Substitutions in a minibinder against an XRE family transcriptional regulator

The target was an XRE family transcriptional regulator from Sphingomonadales, or possibly one domain of it.

Target sequence: MSGSRTITRDDDRLDNVHPGSILREDFLIGGEIPVEEVVEGAGIASERIEAILAEQAPVDANIDLRLARYFGISEGFFLGLQIDFDLEEERRAHGDELARIVTRAA

Starting binder sequence: MESQLELFLLARKIVREKLGKVKGPFVPAVYDLLYAIARILREEKGAEVDESVESLISEALSKMLEEGKSIEEVKEWLKSQ

Backbone model:
């Protein structure tokens, strides 16, 4: 009977991390940087950056390189977050299917 | 796998806590280290989230934020642990 547990920990339900959330919450909000400065300083069209901040568009290589130059961080930081996000979304959506793939014998 | 995500989220949490206590300008380079920490712990050491990993993350971040170490110095230190 009593094998059930109350779900009490939020970290048992990890939300995936879109690169837009890092840019929005940690860079813009946390760094107190208005989006208008990024638009002008990195030369990224307002609608492109806003879609990323809303987690509705991916970071591509062009965006990554512009953000890296503007913020003084490594090339590939945001693109790497995008790759990790995409891989995790795919594992969540197709994990059982992927698990049935047999590794090629050497 | 969620273990890489767990490590990243833990490191992000620790960064937020340390930045909230440190007077000074925004330090975006710490996010390079954050990503590197999560990768090194997961891919090179196979680490899972526990108190010892939390201490390693905290110490790695302190080396950059408090001791002024470069990201490369911190990465090398972490790999040797």
């Amino acid at each position: 009977m009593s094998g059930s547990r109350t779900i009490t920990r939020d970290d048992d339900r990890l939300d995936n991390v879109h690169p837009g959330s890092i840019l929005r919450e940690d860079f813009l909000i946390g760094g107190e940087i208005p989006v208008e400065e990024v638009v002008e300083g990195a030369g990224i069209a307002s609608e492109r950056i806003e879609a990323i901040l809303a987690e509705q568009a991916p970071v591509d290589a062009n965006i990554d390189l512009r953000l890296a130059r503007y913020f003084g961080i490594s090339e590939g930081f945001f693109l790497g977050l995008q790759i990790d996000f995409d891989l995790e979304e795919e594992r969540r959506a197709h994990g059982d299917e992927l698990a049935r793939i047999v590794t090629r014998a050497a | 796998m969620e273990s890489q995500l767990e490590l990243f989220l833990l490191a992000r949490k620790i960064v937020r806590e340390k930045l909230g206590k440190v007077k000074g300008p925004f330090v975006p380079a710490v996010y390079d280290l954050l990503y590197a920490i999560a990768r090194i712990l997961r891919e090179e050491k196979g680490a899972e989230v526990d108190e010892s990993v939390e201490s390693l993350i905290s110490e790695a971040l302190s080396k950059m934020l408090e001791e002024g170490k470069s990201i490369e110095e911190v990465k090398e230190w972490l790999k040797s642990q």

All structures and binding outcomes described here were predicted by computation, not measured.

Round 1. When the binder carried F8V, Y31M and D32S, its predicted affinity fell sharply, and no reliable bound arrangement emerged. F8 had rested against target I22 and L81. Y31 had lain against target D26, F27 and F77, hydrogen bonding to D26, while D32 had hydrogen bonded to target S74. Losing aromatic bulk and a polar anchor together probably undermined the interface, though their effects could not be separated.

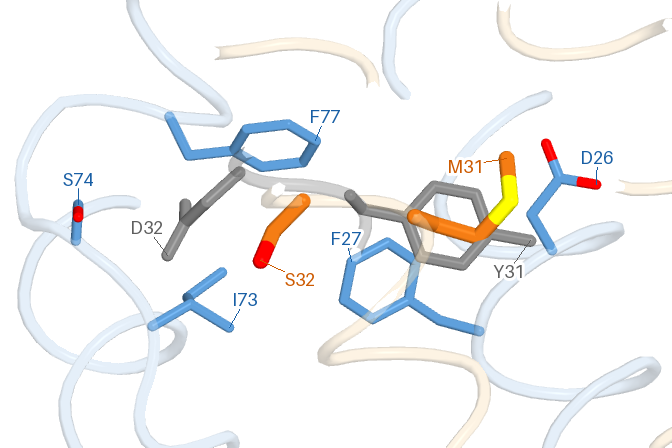
D32S and Y31M near target D26, F27, I73, S74 and F77, with old side chains gray, new ones orange and target residues blue. The close-ups each come from a single predicted structure, whose polar contacts are dashed; the text follows the consensus of the predictions, so the two can differ.

Round 2. With L9D, the binder was predicted to hold the target more loosely. In helix 1, leucine had nestled against target L14 and V17, which aspartate only grazed. Binder L5 also left target L14, and binder E2 lost its salt bridge to target R92. A short, charged side chain evidently suited this nonpolar patch poorly.

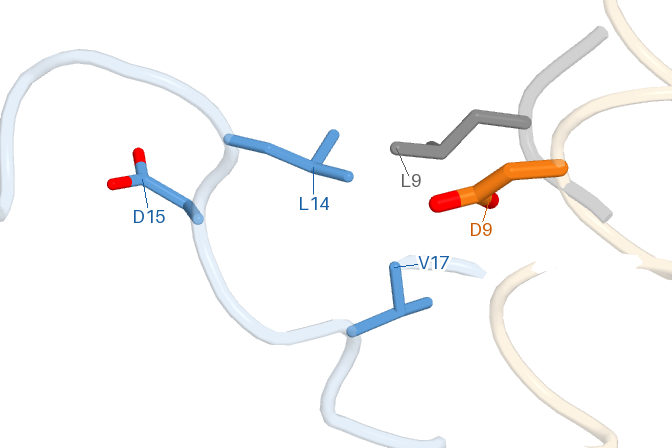
L9D beside target L14, D15 and V17.

Round 3. For P28A, the computed call was much worse, with no dependable placement of the binder. The proline in helix 2 had sat against target F27 and F71. Its ring offers a compact nonpolar surface to aromatic neighbors and restrains the backbone, and alanine may have fallen short in either role.

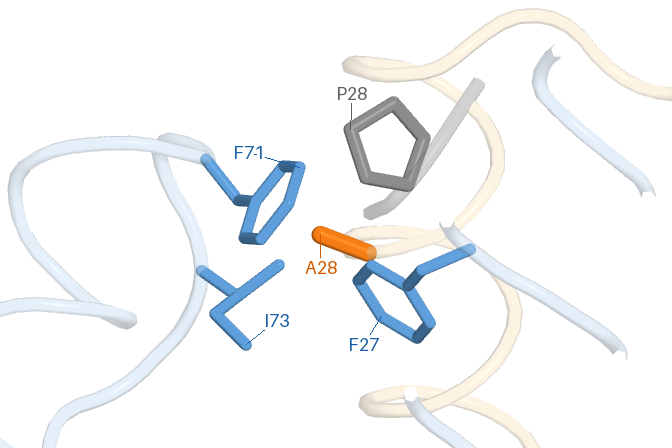
P28A near target F27, F71 and I73, with the variant overlaid on the earlier design's pose.

Round 4. Owing to P28L, the modelled complex weakened greatly and its geometry became uncertain. Leucine offered more nonpolar surface than proline, yet it could not replace the ring against target F27 and F71. Together with round 3, this suggested a need for proline's shape or rigidity, beyond simple hydrophobicity.

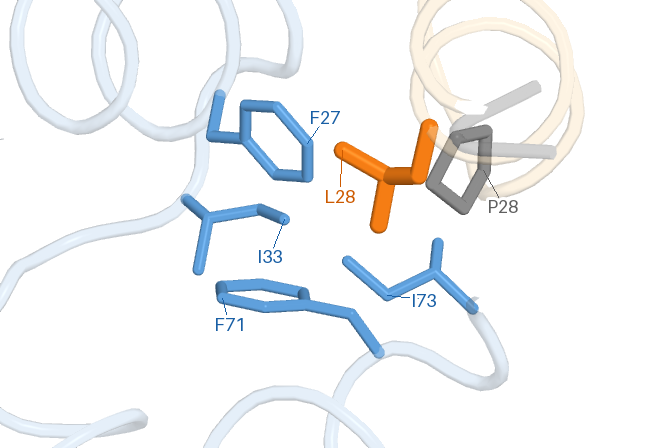
P28L near target F27, I33, F71 and I73.

Round 5. For K21P, the prediction was better binding, and this variant became the current lead. Neither residue made lasting contact with the target. Proline may have stiffened the binder's loop between helices 1 and 2. Elsewhere, binder E2 lost both its unfavorable proximity to target E88 and its salt bridge to target R92, and binder L5 left target L14, so the contacts gave no clear explanation.

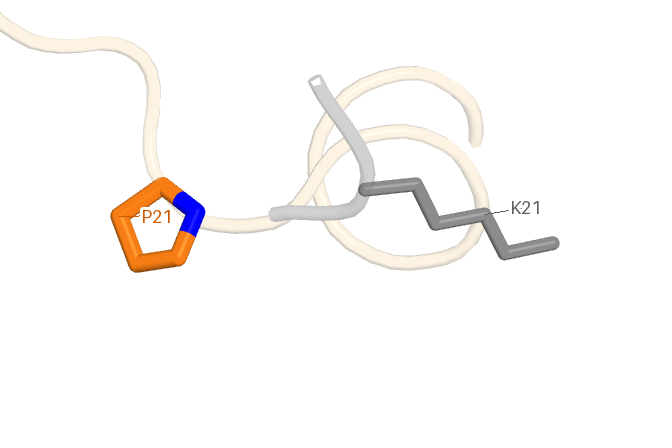
K21P, with the old binder overlaid on the new pose and no target residue near enough to draw.

Round 6. Once G24Y, P28Y and Y35V were introduced, predicted affinity dropped steeply, leaving no trustworthy model of the complex. The backbone of binder G24 had hydrogen bonded to that of target G30, and P28 had met target F27 and F71. Y35 had covered target F77, G80 and L81, hydrogen bonding to the G80 backbone and to D84. Added bulk at 24 and 28, or lost reach at 35, could each have contributed.

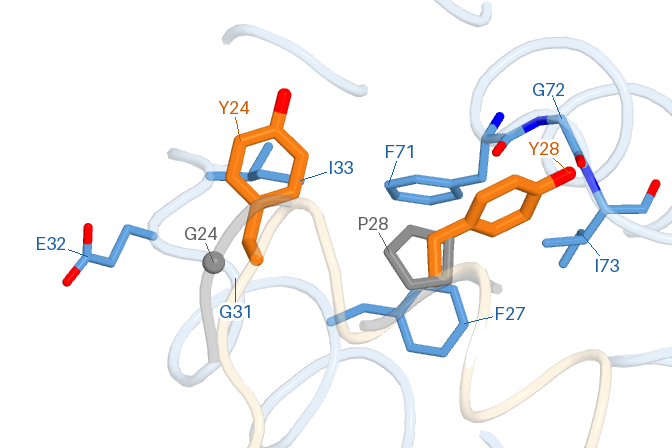
G24Y and P28Y near target F27, G31, E32, I33, F71, G72 and I73, with the variant overlaid on the earlier design's pose.

Round 7. With R12A, the binder was expected to bind far more loosely, and it found no convincing position. Arginine only brushed target I22 and D26 in the current lead, which hardly explained so large a loss. In the starting design, however, it had formed salt bridges with target E25 and D26, suggesting that a positive charge near these acids mattered.

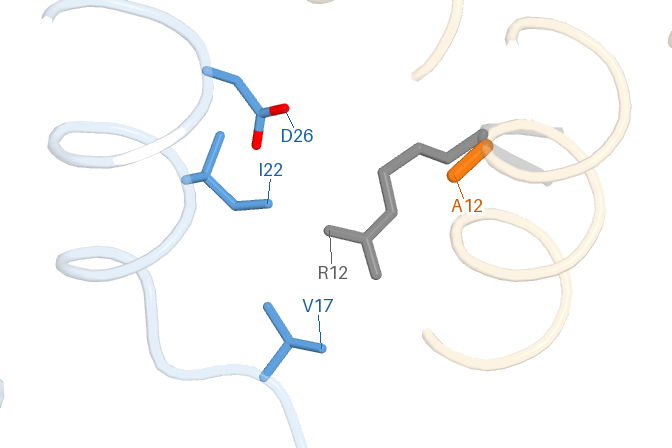
R12A near target V17, I22 and D26, with the variant overlaid on the earlier design's pose.

Round 8. For E6W, R12F and P28L together, the predicted verdict was much worse, and the binding mode was unresolved. E6 had no persistent target contact in the current lead. R12F removed the charge near target D26, while P28L removed the proline from target F27 and F71. Because P28L alone had been very damaging, little could be learned about the other substitutions.

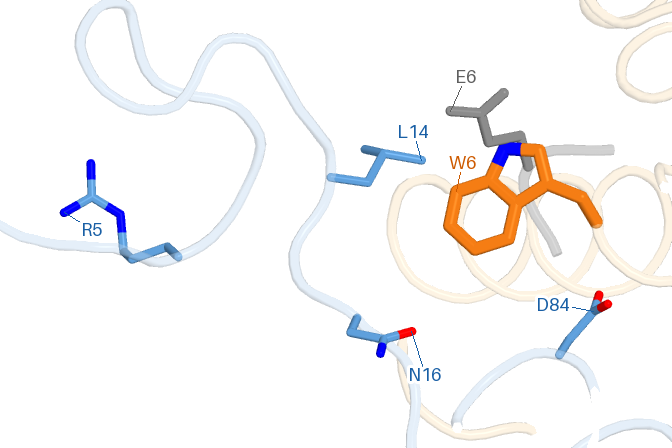
E6W near target R5, L14, N16 and D84.

Round 9. Through Y31F, the computed complex strengthened, and the variant became the current lead. Phenylalanine kept tyrosine's contacts with target I22, D26, F27 and F77 but gave up the hydrogen bond to D26. Binder V27 also gained contact with target G31. The ring seemed to be what counted, and in these largely nonpolar surroundings the hydroxyl may not have repaid the cost of shedding water.

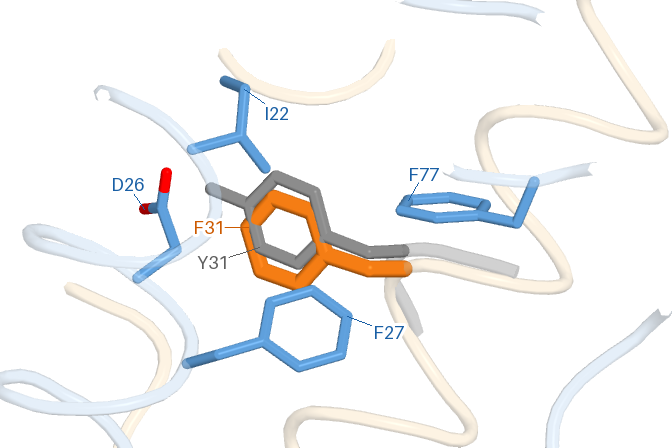
Y31F among target I22, D26, F27 and F77.

Round 10. E2D, K13R and M64A, in short, were predicted to improve binding, and all three passed into the current lead. None of these positions, in the N-terminal loop, helix 1 and helix 3 respectively, touched the target consistently before or after. Binder F8 even lost contact with target I22. The contacts did not account for the gain.

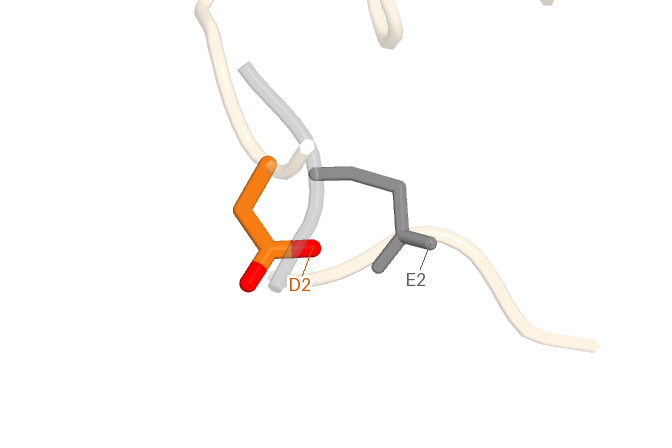
E2D, with no target residue near enough to draw.

Round 11. When the binder carried F8N, its predicted affinity fell a long way. Phenylalanine had lain against target F77 and L81, whereas asparagine hydrogen bonded to target D84. The binder shifted, losing its G24 backbone bond to target G30 and its V27 contact with target F27. Binder L5 moved from target D84 to E88, and binder L9 regained target L14. The new interactions apparently could not replace a large ring on a hydrophobic surface.

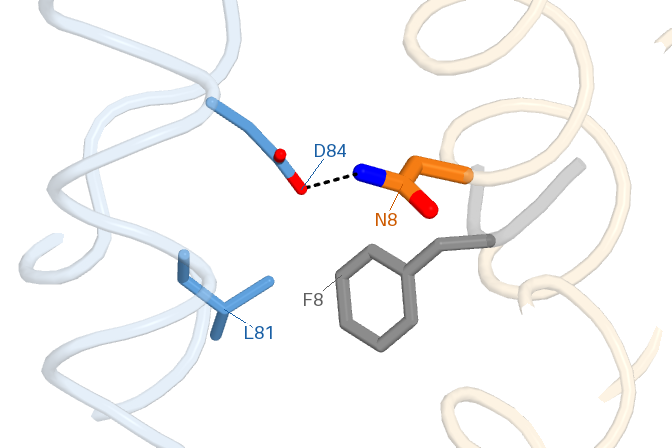
F8N near target L81 and D84, with the old binder overlaid on the new pose.

Round 12. With R16F, P28L and D32Y, modelled binding was far looser, and no credible docking remained. R16 had formed a salt bridge with target D26, which phenylalanine cannot do. D32 had fitted against target I73 and S74, hydrogen bonding to the serine's side chain and backbone. The loss of P28 could have sufficed, leaving the importance of R16 and D32 unsettled.

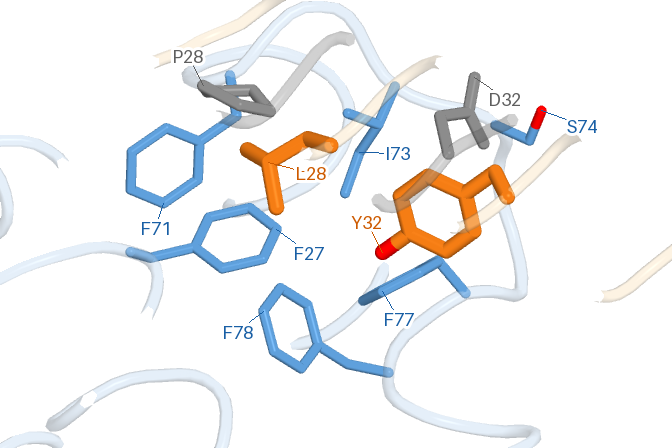
D32Y and P28L near target F27, F71, I73, S74, F77 and F78, with the variant overlaid on the earlier design's pose.

Round 13. For E6Q, I14V and K69R, the computed call was no real difference, so they were not retained. These mild substitutions, in helix 1 and a later loop, lay at positions without sustained target contact before or after. Binder F8 regained target I22, to no evident benefit.

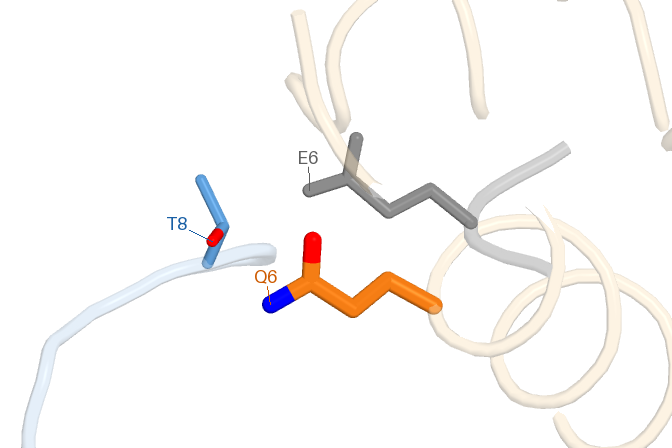
E6Q near target T8.

Round 14. Owing to L9F, F31I and Y35W together, the predicted complex weakened. F9 met target V17 more fully than leucine had, but I31 lost target I22, and W35 kept target F77 while losing G80 and L81. As the binder shifted, its F8 left target L81 and its V27 left target F27, although its M1 reached target D84. Side-chain shape seemed to matter on this hydrophobic surface, but no single substitution could be blamed.

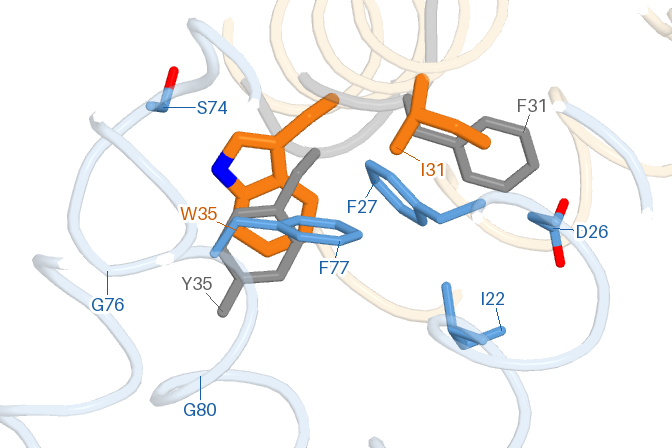
F31I and Y35W near target I22, D26, F27, S74, G76, F77 and G80.

Round 15. For L19Y, K69R and I71K, the computed outlook was better binding, and the variant became the current lead. Positions 19 and 69 remained without regular target contact. In helix 4, where isoleucine had made none either, lysine's long, amine-tipped side chain hydrogen bonded to target S74. That bond was a plausible source of the gain, though I71K was never tested alone.

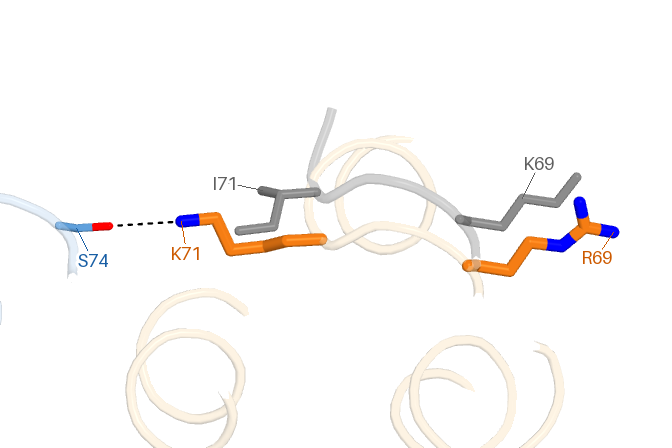
I71K and K69R near target S74.

Round 16. With R12K in place, predicted affinity held about steady, and the current lead kept its arginine. Both residues formed a salt bridge with target D26. Binder D2 also moved away from the like charge of target D84. Set beside R12A, this suggested that position 12 needed a long, positive side chain, with either kind serving.

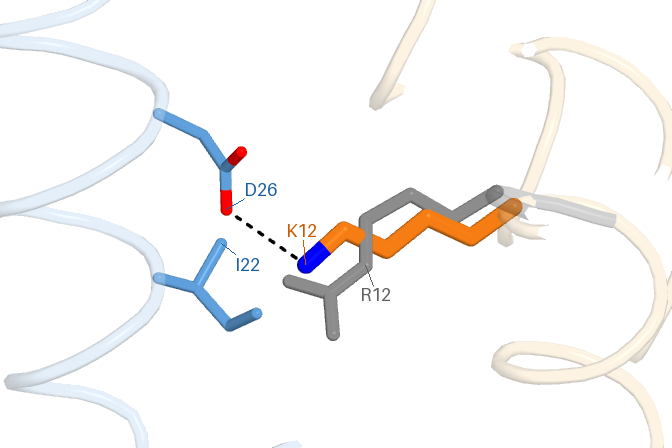
R12K beside target I22 and D26.

The best design overall came from round 15 and carried E2D, K13R, L19Y, K21P, Y31F, M64A, K69R and I71K. It was predicted to bind far better than the starting design, with a confidently modelled interface.

Final binder sequence: MDSQLELFLLARRIVREKYGPVKGPFVPAVFDLLYAIARILREEKGAEVDESVESLISEALSKALEEGRSKEEVKEWLKSQ

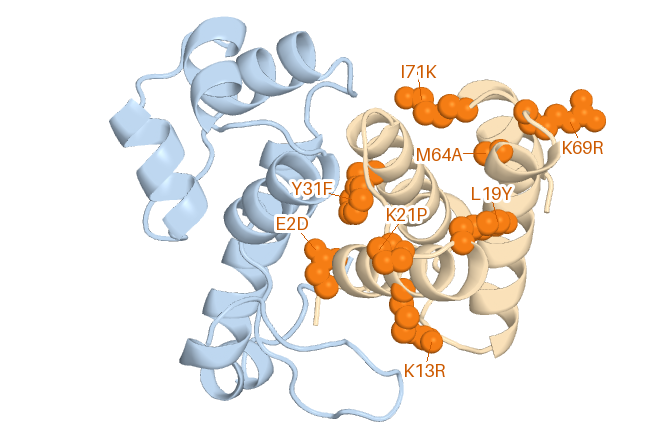
The whole final complex, with the target pale blue, the binder pale orange and side chains that differ from the start shown as orange spheres.

For this target, the predictions favored close-fitting nonpolar side chains over its I22, F27, F71, F77 and L81. On the binder, that meant a ring such as phenylalanine at 8, proline at 28, and phenylalanine in preference to tyrosine at 31, with leucine at 9 covering target V17. They also favored arginine or lysine at 12, facing target D26.

Support was less direct for binder Y35 against target F77, G80 and L81, for binder G24 against target G30, and for binder D32 and K71 bonding to target S74, since these were only changed in groups. Proline at 21 was favored despite making no lasting contact. The predictions argued against replacing P28, removing the charge at 12, or putting small polar residues at 8 or 9, even in exchange for a new hydrogen bond.